# Tuning a nanobody against an archaeal M67 peptidase

The target is an M67 family peptidase from a Nitrososphaeria archaeon.

Target sequence: MLKIEIRKEHLEEIIKHCSEVYPEECCGLLVGKRCGEKIVVEDFKSTANVFEGDRRFRYTIDPKEYLEVDRIASEKGLEIVGAFHSHTFYGVNPSLKDLELAIPTYVYLIISFLGIHVNFKAWMINEHLKSFSEVVIETV

Starting nanobody, 116 residues: EVQLQASGGGLVQAGGSLRLSCAASRSSSSFLISGWYRQAPGKQRELVASIFKSGYTNYPDSVKGRFAISRDNAENTVYLQMNSLKPEDTAVYYCNTLSESLRQFWGQGTQVTVSS

Backbone model:
């Protein structure tokens, strides 16, 4: 259960969105299905970062967009399987705040911009250890 | 395939200015980040300016306030304006672009020499 499959085109679109809002953190939702030990990402939705403080260091997914994505996913027999956000001045490791807010069944895709390089990793909370474990990303 | 052509280098006295240009081949309007690097003999290559699709720019402290990166989307060209040049700025300068397909493209270098 430590593997995520995501289309290359979706990953490119996510990263493009994050570059368009830099230096603010981007965020959004991953939609798909759970297939045994694999999460298959079928779609994504970039959402507004509605954090009322400094958005360069924190994000909040718009609750109205969350509910709408959840509704649309259910109509297609899919579900929200995770979220993505960017770190604009930090690497791909989750923060302590990310850990505090993590939903146990979600995969978290973190995108980082360091100079002109982009890096990304996926994470899932380990409920026993209350820490993140890295999830292998397969691009298709 | 994107090809980058850097130009504008040369010899300049300390305190002078130069403007470097990096022209992209056709259909290169879709970039995520563009940047300028420099490499002096025997030194590691270092980033001296970057510009994001959002328009946000970054500079290291060594050049902040003296160098300015900009992009002209109509010309598919990225510029580096270098002011108040110092002998320490002597290097080969390279431009770089990260495309929407997450590929990096590098230009040929252009020599900048700052005499004391």
């Amino acid at each position: 259960m430590l593997k995520i499959e995501i289309r290359k085109e979706h990953l490119e679109e996510i990263i493009k969105h994050c570059s368009e809002v830099y230096p603010e953190e981007c965020c959004g939702l991953l939609v798909g299905k759970r297939c045994g030990e694999k999460i298959v990402v079928e779609d994504f939705k970039s959402t507004a970062n509605v954090f009322e403080g400094d958005r360069r260091f924190r994000y909040t997914i718009d609750p109205k967009e969350y509910l709408e994505v959840d509704r649309i996913a259910s109509e297609k027999g899919l579900e929200i399987v995770g979220a993505f956000h960017s770190h604009t001045f930090y690497g791909v490791n989750p923060s302590l705040k990310d850990l505090e807010l993590a939903i146990p069944t979600y995969v978290y895709l973190i995108i980082s911009f360091l100079g002109i390089h982009v890096n990304f990793k996926a994470w899932m909370i380990n409920e026993h250890l209350k820490s993140f474990s890295e999830v292998v990303i397969e691009t298709v | 395939e994107v090809q980058l052509q850097a130009s504008g280098g040369g010899l300049v006295q300390a305190g002078g200015s130069l403007r470097l240009s990096c022209a992209a081949s056709r259909s290169s309007s879709s970039f995520l980040i563009s940047g300028w690097y420099r490499q002096a003999p025997g030194k590691q290559r270092e980033l001296v300016a970057s510009i994001f699709k959002s328009g946000y720019t970054n500079y290291p402290d060594s050049v902040k306030g003296r160098f300015a990166i900009s992009r002209d989307n109509a010309e598919n060209t990225v510029y580096l304006q270098m002011n108040s040049l110092k002998p320490e700025d002597t290097a080969v300068y390279y431009c770089n672009t990260l495309s929407e397909s997450l590929r990096q493209f590098w230009g040929q270098g252009t020599q900048v020499t700052v005499s004391s």

The site on the target combines a helix face (Glu12, Ile15, Lys16, Ser19, Glu20), the loop just beyond it (Tyr22, Pro23) and a strand-loop-strand segment (Phe113 to Val118). The nanobody meets it with its framework and its three variable loops, CDR1 to CDR3. Numbering is sequential along each chain and follows no antibody scheme. All structures and outcomes here are model predictions, untested by experiment.

## Round 1: glutamine 104 to asparagine

Q: What happens when this CDR3 amide is shortened?

A: Predicted binding is essentially unchanged, and the starting design stays. Asn104 keeps the hydrogen bond to the backbone of the target's Ile116 but gives up the hydrogen bond and packing with His117. Those contacts appear dispensable here.

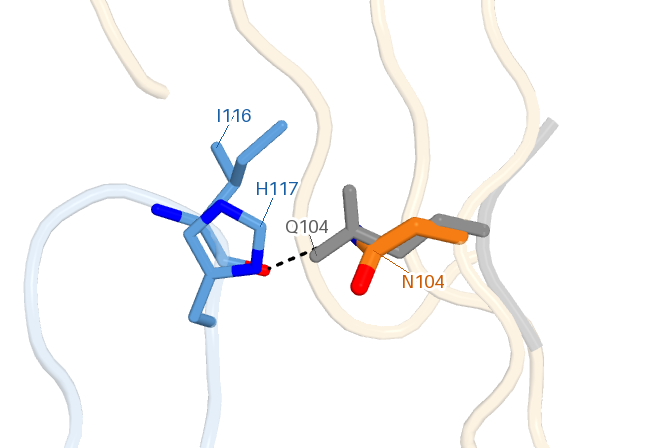
Glutamine 104 to asparagine beside target Ile116 and His117, with the old side chain gray, the new one orange and target residues blue. Dashes in these pictures mark polar contacts in a single prediction; the discussion ignores those that don't recur across predictions.

## Round 2: isoleucine 33 to asparagine, tyrosine 56 to valine

Q: How does a polar residue in CDR1 fare alongside a smaller one in CDR2?

A: The pair scores far below the starting design, and no reliable binding arrangement emerges. Ile33 normally rests against the target's Phe113 and Ile116, and Tyr56 against Tyr22 and Pro23. Either mutation could disrupt this largely nonpolar packing.

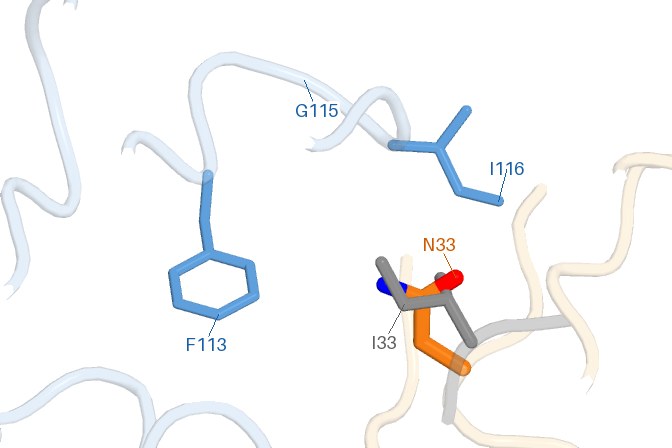
Isoleucine 33 to asparagine, with target Phe113, Gly115 and Ile116.

## Round 3: tyrosine 56 to isoleucine

Q: Can an aliphatic side chain stand in for this ring?

A: Predicted binding is sharply reduced, and the model cannot place the nanobody with confidence. Hydrophobicity alone seems insufficient: a branched side chain probably fits the target's Tyr22 and Pro23 less well than a flat ring.

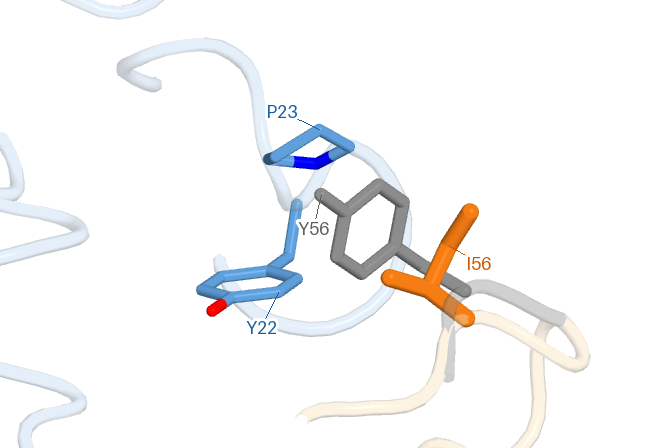
Tyrosine 56 to isoleucine, with target Tyr22 and Pro23.

## Round 4: tyrosine 56 to valine, leucine 102 to proline

Q: What does valine in CDR2 do when paired with proline in CDR3?

A: The modelled interface deteriorates severely, leaving the arrangement uncertain. The Tyr56 ring is gone again, as is the leucine that lies against the target's Glu12 and Ile15. Proline also restricts the backbone, but its own effect cannot be separated out.

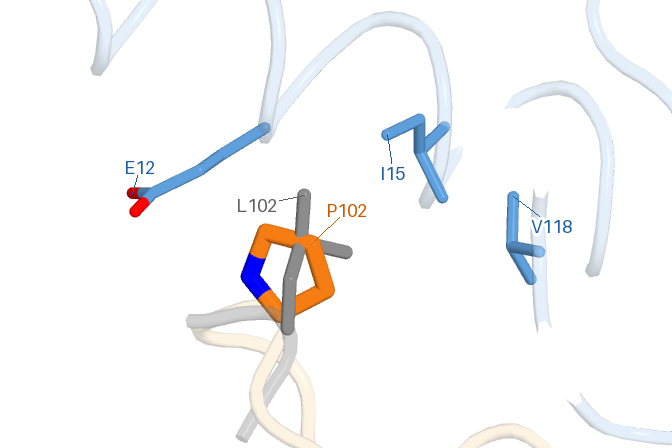
Leucine 102 to proline, with target Glu12, Ile15 and Val118.

## Round 5: leucine 32 to glycine, glutamate 100 to methionine

Q: What follows from removing a CDR1 side chain and a CDR3 charge?

A: The combination is computed to be strongly unfavorable, with no dependable model of the complex. Both original residues touch the target's Lys16, and Glu100 forms a salt bridge with it. Glycine offers no side chain and methionine no charge, so either may contribute.

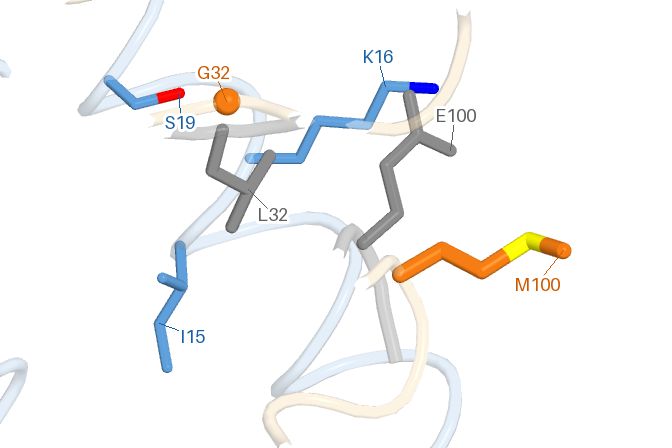
Leucine 32 to glycine and glutamate 100 to methionine, with target Ile15, Lys16 and Ser19.

## Round 6: asparagine 58 to aspartate

Q: Does it matter if this CDR2 amide becomes an acid?

A: The mutant scores below the starting design. Asn58 hydrogen-bonds to the target's Tyr22, whereas Asp58 makes no lasting contact. Aspartate is similar in shape, but it is charged and its side chain cannot donate a hydrogen bond, which may explain the loss.

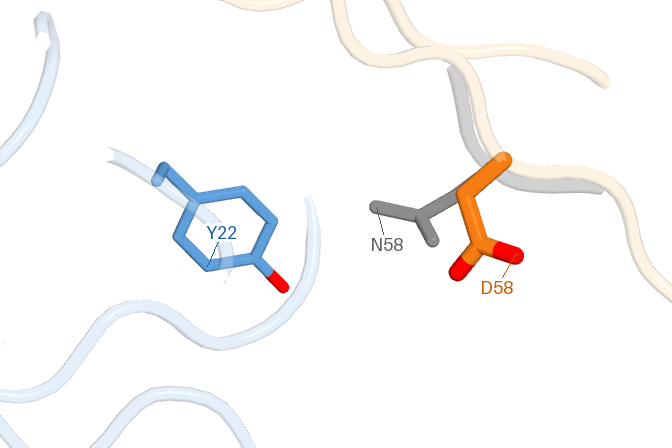
Asparagine 58 to aspartate, with target Tyr22.

## Round 7: glycine 35 to serine

Q: What does adding a small side chain at the end of CDR1 do?

A: Predicted binding is reduced. Both residues only graze the target's Ile116, but other contacts shift. The nanobody's Lys53 gains contact with Lys16, while Ile33 leaves Phe113, Asn96 leaves Ile116 and Asn58 loses its bond to Tyr22. The added bulk may nudge the binding face out of position.

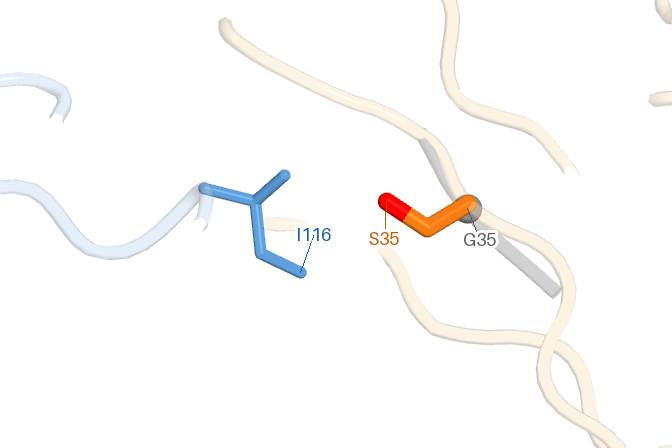
Glycine 35 to serine, with target Ile116.

## Round 8: serine 28 to leucine

Q: How does a larger, nonpolar residue fare early in CDR1?

A: The modelled interface improves, and this becomes the best design so far. Neither residue makes steady contact with the target, so the effect is presumably indirect, perhaps through loop shape. The nanobody's Leu32 now reaches the target's Ile15, and Leu98 and Trp106 meet Ile116, although Tyr37 leaves it.

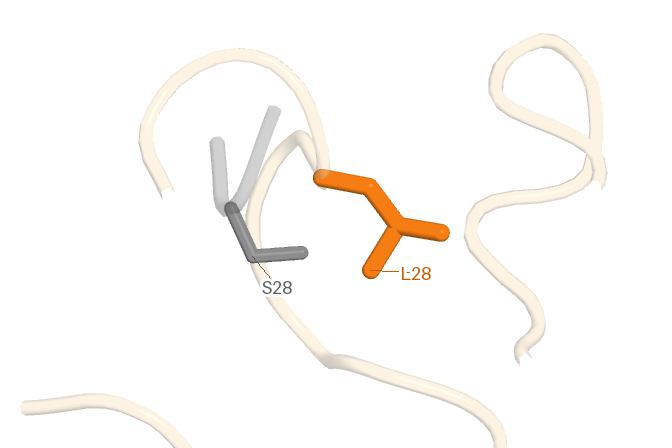
Serine 28 to leucine, with the old nanobody overlaid on the new pose and no target residue near enough to draw.

## Round 9: phenylalanine 52 to glutamine, serine 101 to aspartate

Q: What comes of making both CDR2 and CDR3 more polar?

A: The pair scores far below the best design so far, and its placement is unreliable. Phe52 bridges the target's Ser19, Tyr22 and Phe113, a setting that suits an aromatic ring. Ser101 brushes the target's Glu12, which could repel aspartate. Either explanation is plausible.

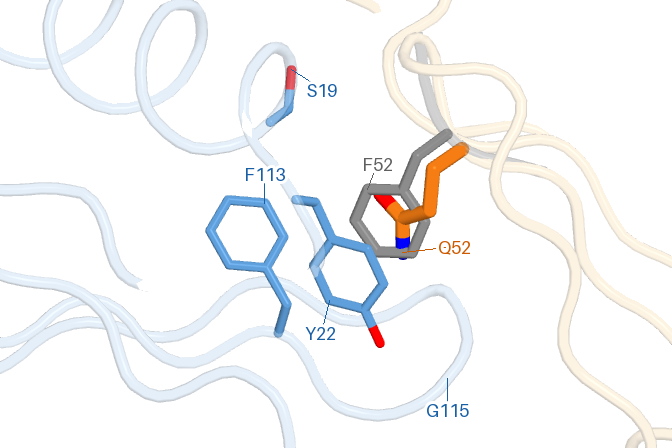
Phenylalanine 52 to glutamine, with target Ser19, Tyr22, Phe113 and Gly115.

## Round 10: lysine 53 to arginine

Q: Are these two positive residues interchangeable in CDR2?

A: Predicted binding is greatly improved, and Arg53 is carried forward with Leu28. Lysine merely lies against the target's Glu20, whereas arginine forms a salt bridge with it. That pairing, helped by arginine's broad charged tip, probably outweighs the like charge of nearby Lys16.

Elsewhere, the nanobody's Tyr37 gains a hydrogen bond to the backbone of Leu114. Leu32 leaves Ile15, and Ser54 loses its backbone bond to Ser19 and its packing against Glu20.

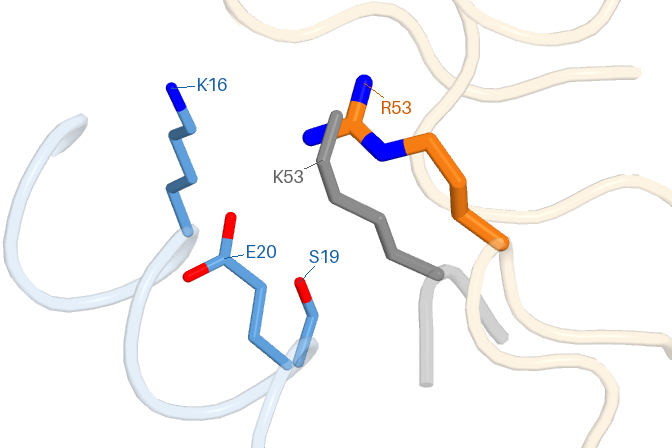
Lysine 53 to arginine, with target Lys16, Ser19 and Glu20.

## Round 11: asparagine 96 to lysine, serine 101 to lysine

Q: What do two added positive charges do in CDR3?

A: The pair scores above the best design so far, and both lysines are kept. Lys96 preserves asparagine's contact with the target's Ile116 and adds a hydrogen bond to its backbone. Lys101 turns a glancing contact with Glu12 into a salt bridge. Either or both could drive the gain.

The nanobody's Tyr37 also moves its backbone-directed bond from Leu114 to Ile116, and Leu32 meets Ser19, while Ile33 leaves Gly115 and Leu98 leaves Ile116.

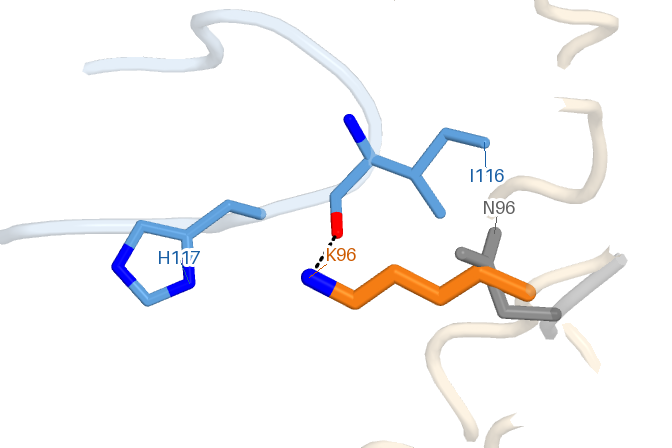
Asparagine 96 to lysine, with target Ile116 and His117.

## Round 12: leucine 98 to proline

Q: How does CDR3 respond to proline here?

A: The mutation is computed to be highly unfavorable, and the model finds no convincing complex. Leu98 makes a hydrophobic contact with the target's Val118. Proline has less reach and lacks a backbone NH, so it may both lose that contact and distort the loop.

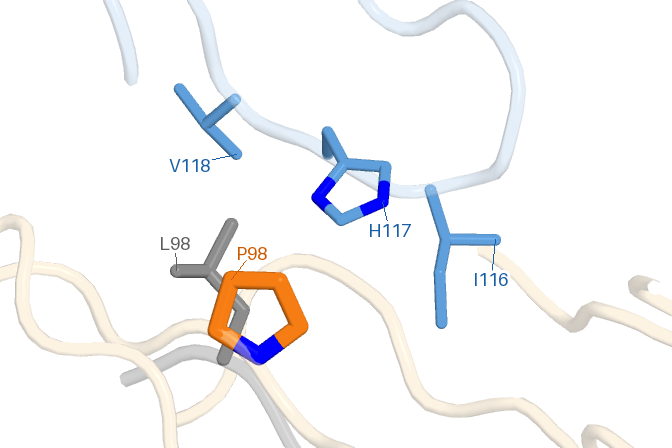
Leucine 98 to proline, with target Ile116, His117 and Val118.

## Round 13: serine 54 to glycine, tyrosine 56 to glycine

Q: What happens with two glycines in CDR2?

A: The modelled interface deteriorates. Gly56 only skims the target's Tyr22 and Pro23, where the ring made firm contact. Gly54 trades serine's faint contacts for a backbone hydrogen bond with Ser19, and the nanobody's Arg53 settles against the helix.

The drop is milder than with valine or isoleucine at 56. Those branched residues may impose an extra penalty, or the other mutations present here may compensate.

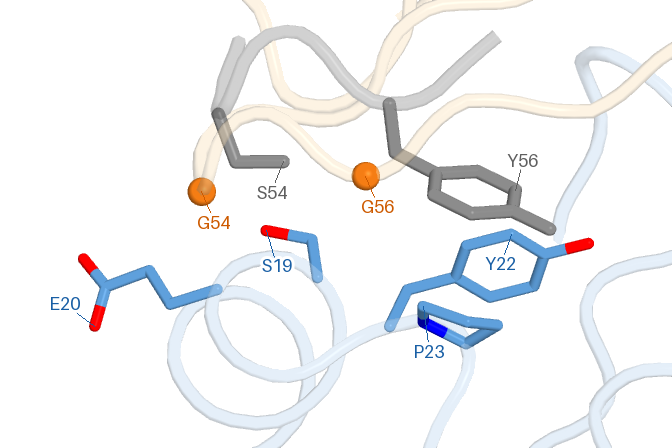
Serine 54 and tyrosine 56 to glycine, with target Ser19, Glu20, Tyr22 and Pro23.

## Round 14: serine 34 to aspartate, phenylalanine 52 to tryptophan

Q: How does an acid in CDR1 combine with a larger ring in CDR2?

A: Predicted binding is greatly reduced. Trp52 keeps phenylalanine's partners on the target, and Asp34, like serine, hardly reaches Ile116. However, the nanobody's Leu47 leaves Gly115, and Asn58 loses its bond to Tyr22. Crowding or a poorly solvated charge could be responsible, but the contacts do not say which.

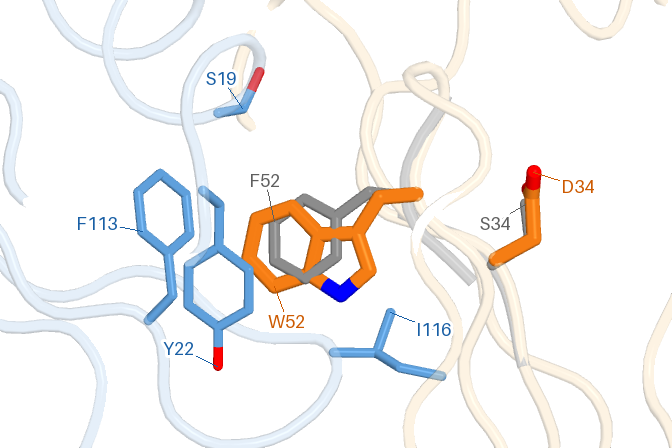
Serine 34 to aspartate and phenylalanine 52 to tryptophan, with target Ser19, Tyr22, Phe113 and Ile116.

## Round 15: isoleucine 33 to valine, lysine 101 to serine

Q: What if position 33 shrinks and 101 returns to its original residue?

A: This variant scores far below the best design so far. Val33 still touches the target's Ile116 but no longer reaches Phe113, and Ser101 gives up the Glu12 salt bridge. The nanobody's Leu47 also leaves Gly115, though Arg53 gains helix contacts. Both shortened side chains may contribute.

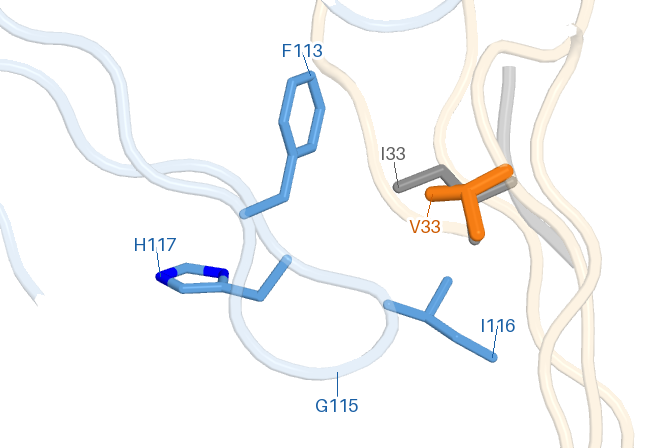
Isoleucine 33 to valine, with target Phe113, Gly115, Ile116 and His117.

## Round 16: asparagine 58 to phenylalanine, lysine 96 to leucine

Q: What happens when these two polar residues become hydrophobic?

A: The modelled interface deteriorates markedly. Phe58 loses contact with the target's Tyr22, and Leu96 touches Ile116 but cannot hydrogen-bond through its side chain. The nanobody's Tyr37 shifts its bond from Ile116 to His117, while Leu32 leaves Ser19 and Leu47 leaves Ile116. Added hydrophobicity does not seem to replace the lost interactions.

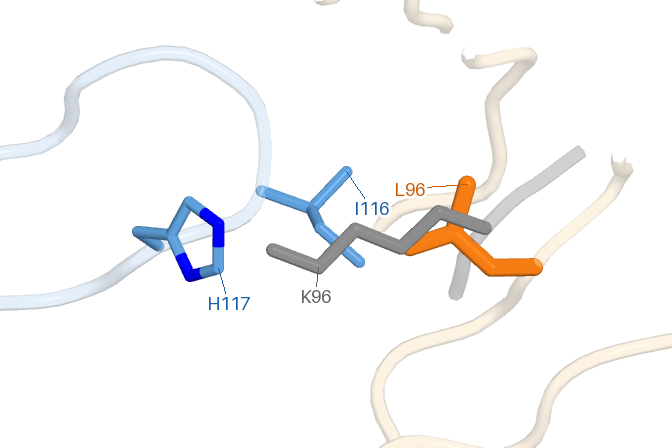
Lysine 96 to leucine, with target Ile116 and His117.

## Round 17: serine 54 to proline, leucine 102 to asparagine

Q: How does a stiffer CDR2 fare with a more polar CDR3?

A: The combination is computed to be very unfavorable. Pro54 rests against the target's Glu20, and Asn102 keeps Ile15 while exchanging Glu12 for Val118. The nanobody's Leu98 gains His117, but Ile33 loses Phe113 and Gln104 its bond to His117. An amide between nonpolar residues may be costly, as may the constrained loop.

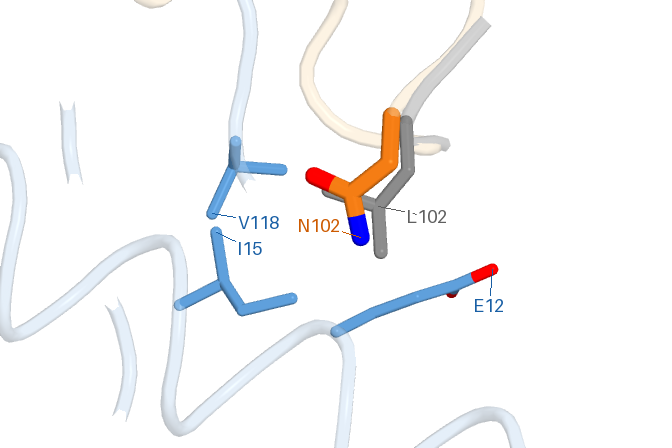
Leucine 102 to asparagine, with target Glu12, Ile15 and Val118.

## What this target wants from a binder

The best design overall comes from round 11 and carries Leu28, Arg53, Lys96 and Lys101. It scores far above the start, and its interface is modelled with confidence.

Final sequence: EVQLQASGGGLVQAGGSLRLSCAASRSLSSFLISGWYRQAPGKQRELVASIFRSGYTNYPDSVKGRFAISRDNAENTVYLQMNSLKPEDTAVYYCKTLSEKLRQFWGQGTQVTVSS

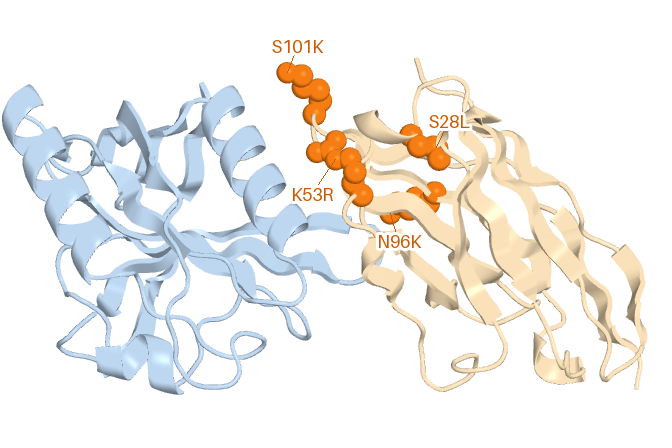
The final complex, with the target pale blue, the nanobody pale orange and side chains that differ from the start as orange spheres.

The predictions favor a nonpolar core, with the nanobody's Ile33 against the target's Phe113 and Ile116, Leu47 against Gly115 and Ile116, Leu98 against Val118 and Leu102 against Ile15. They also favor aromatic rings at 52 and 56 around the target's Tyr22.

Around that core, the models favor positive residues facing the helix's glutamates: Arg53 at Glu20 and, less certainly, Lys101 at Glu12. The nanobody's Asn58 supplies a hydrogen bond to Tyr22, and Tyr37 and Lys96 bond to the Ile116 backbone. Leucine at 28 appears to help indirectly, and 104 tolerates a shorter amide.

The predictions argue against isoleucine at 56, proline at 98, aspartate at 58 and serine in place of Gly35. Replacing residue 32, 33, 34, 52, 54, 100 or 102 also calls for caution, though that evidence comes only from paired mutations.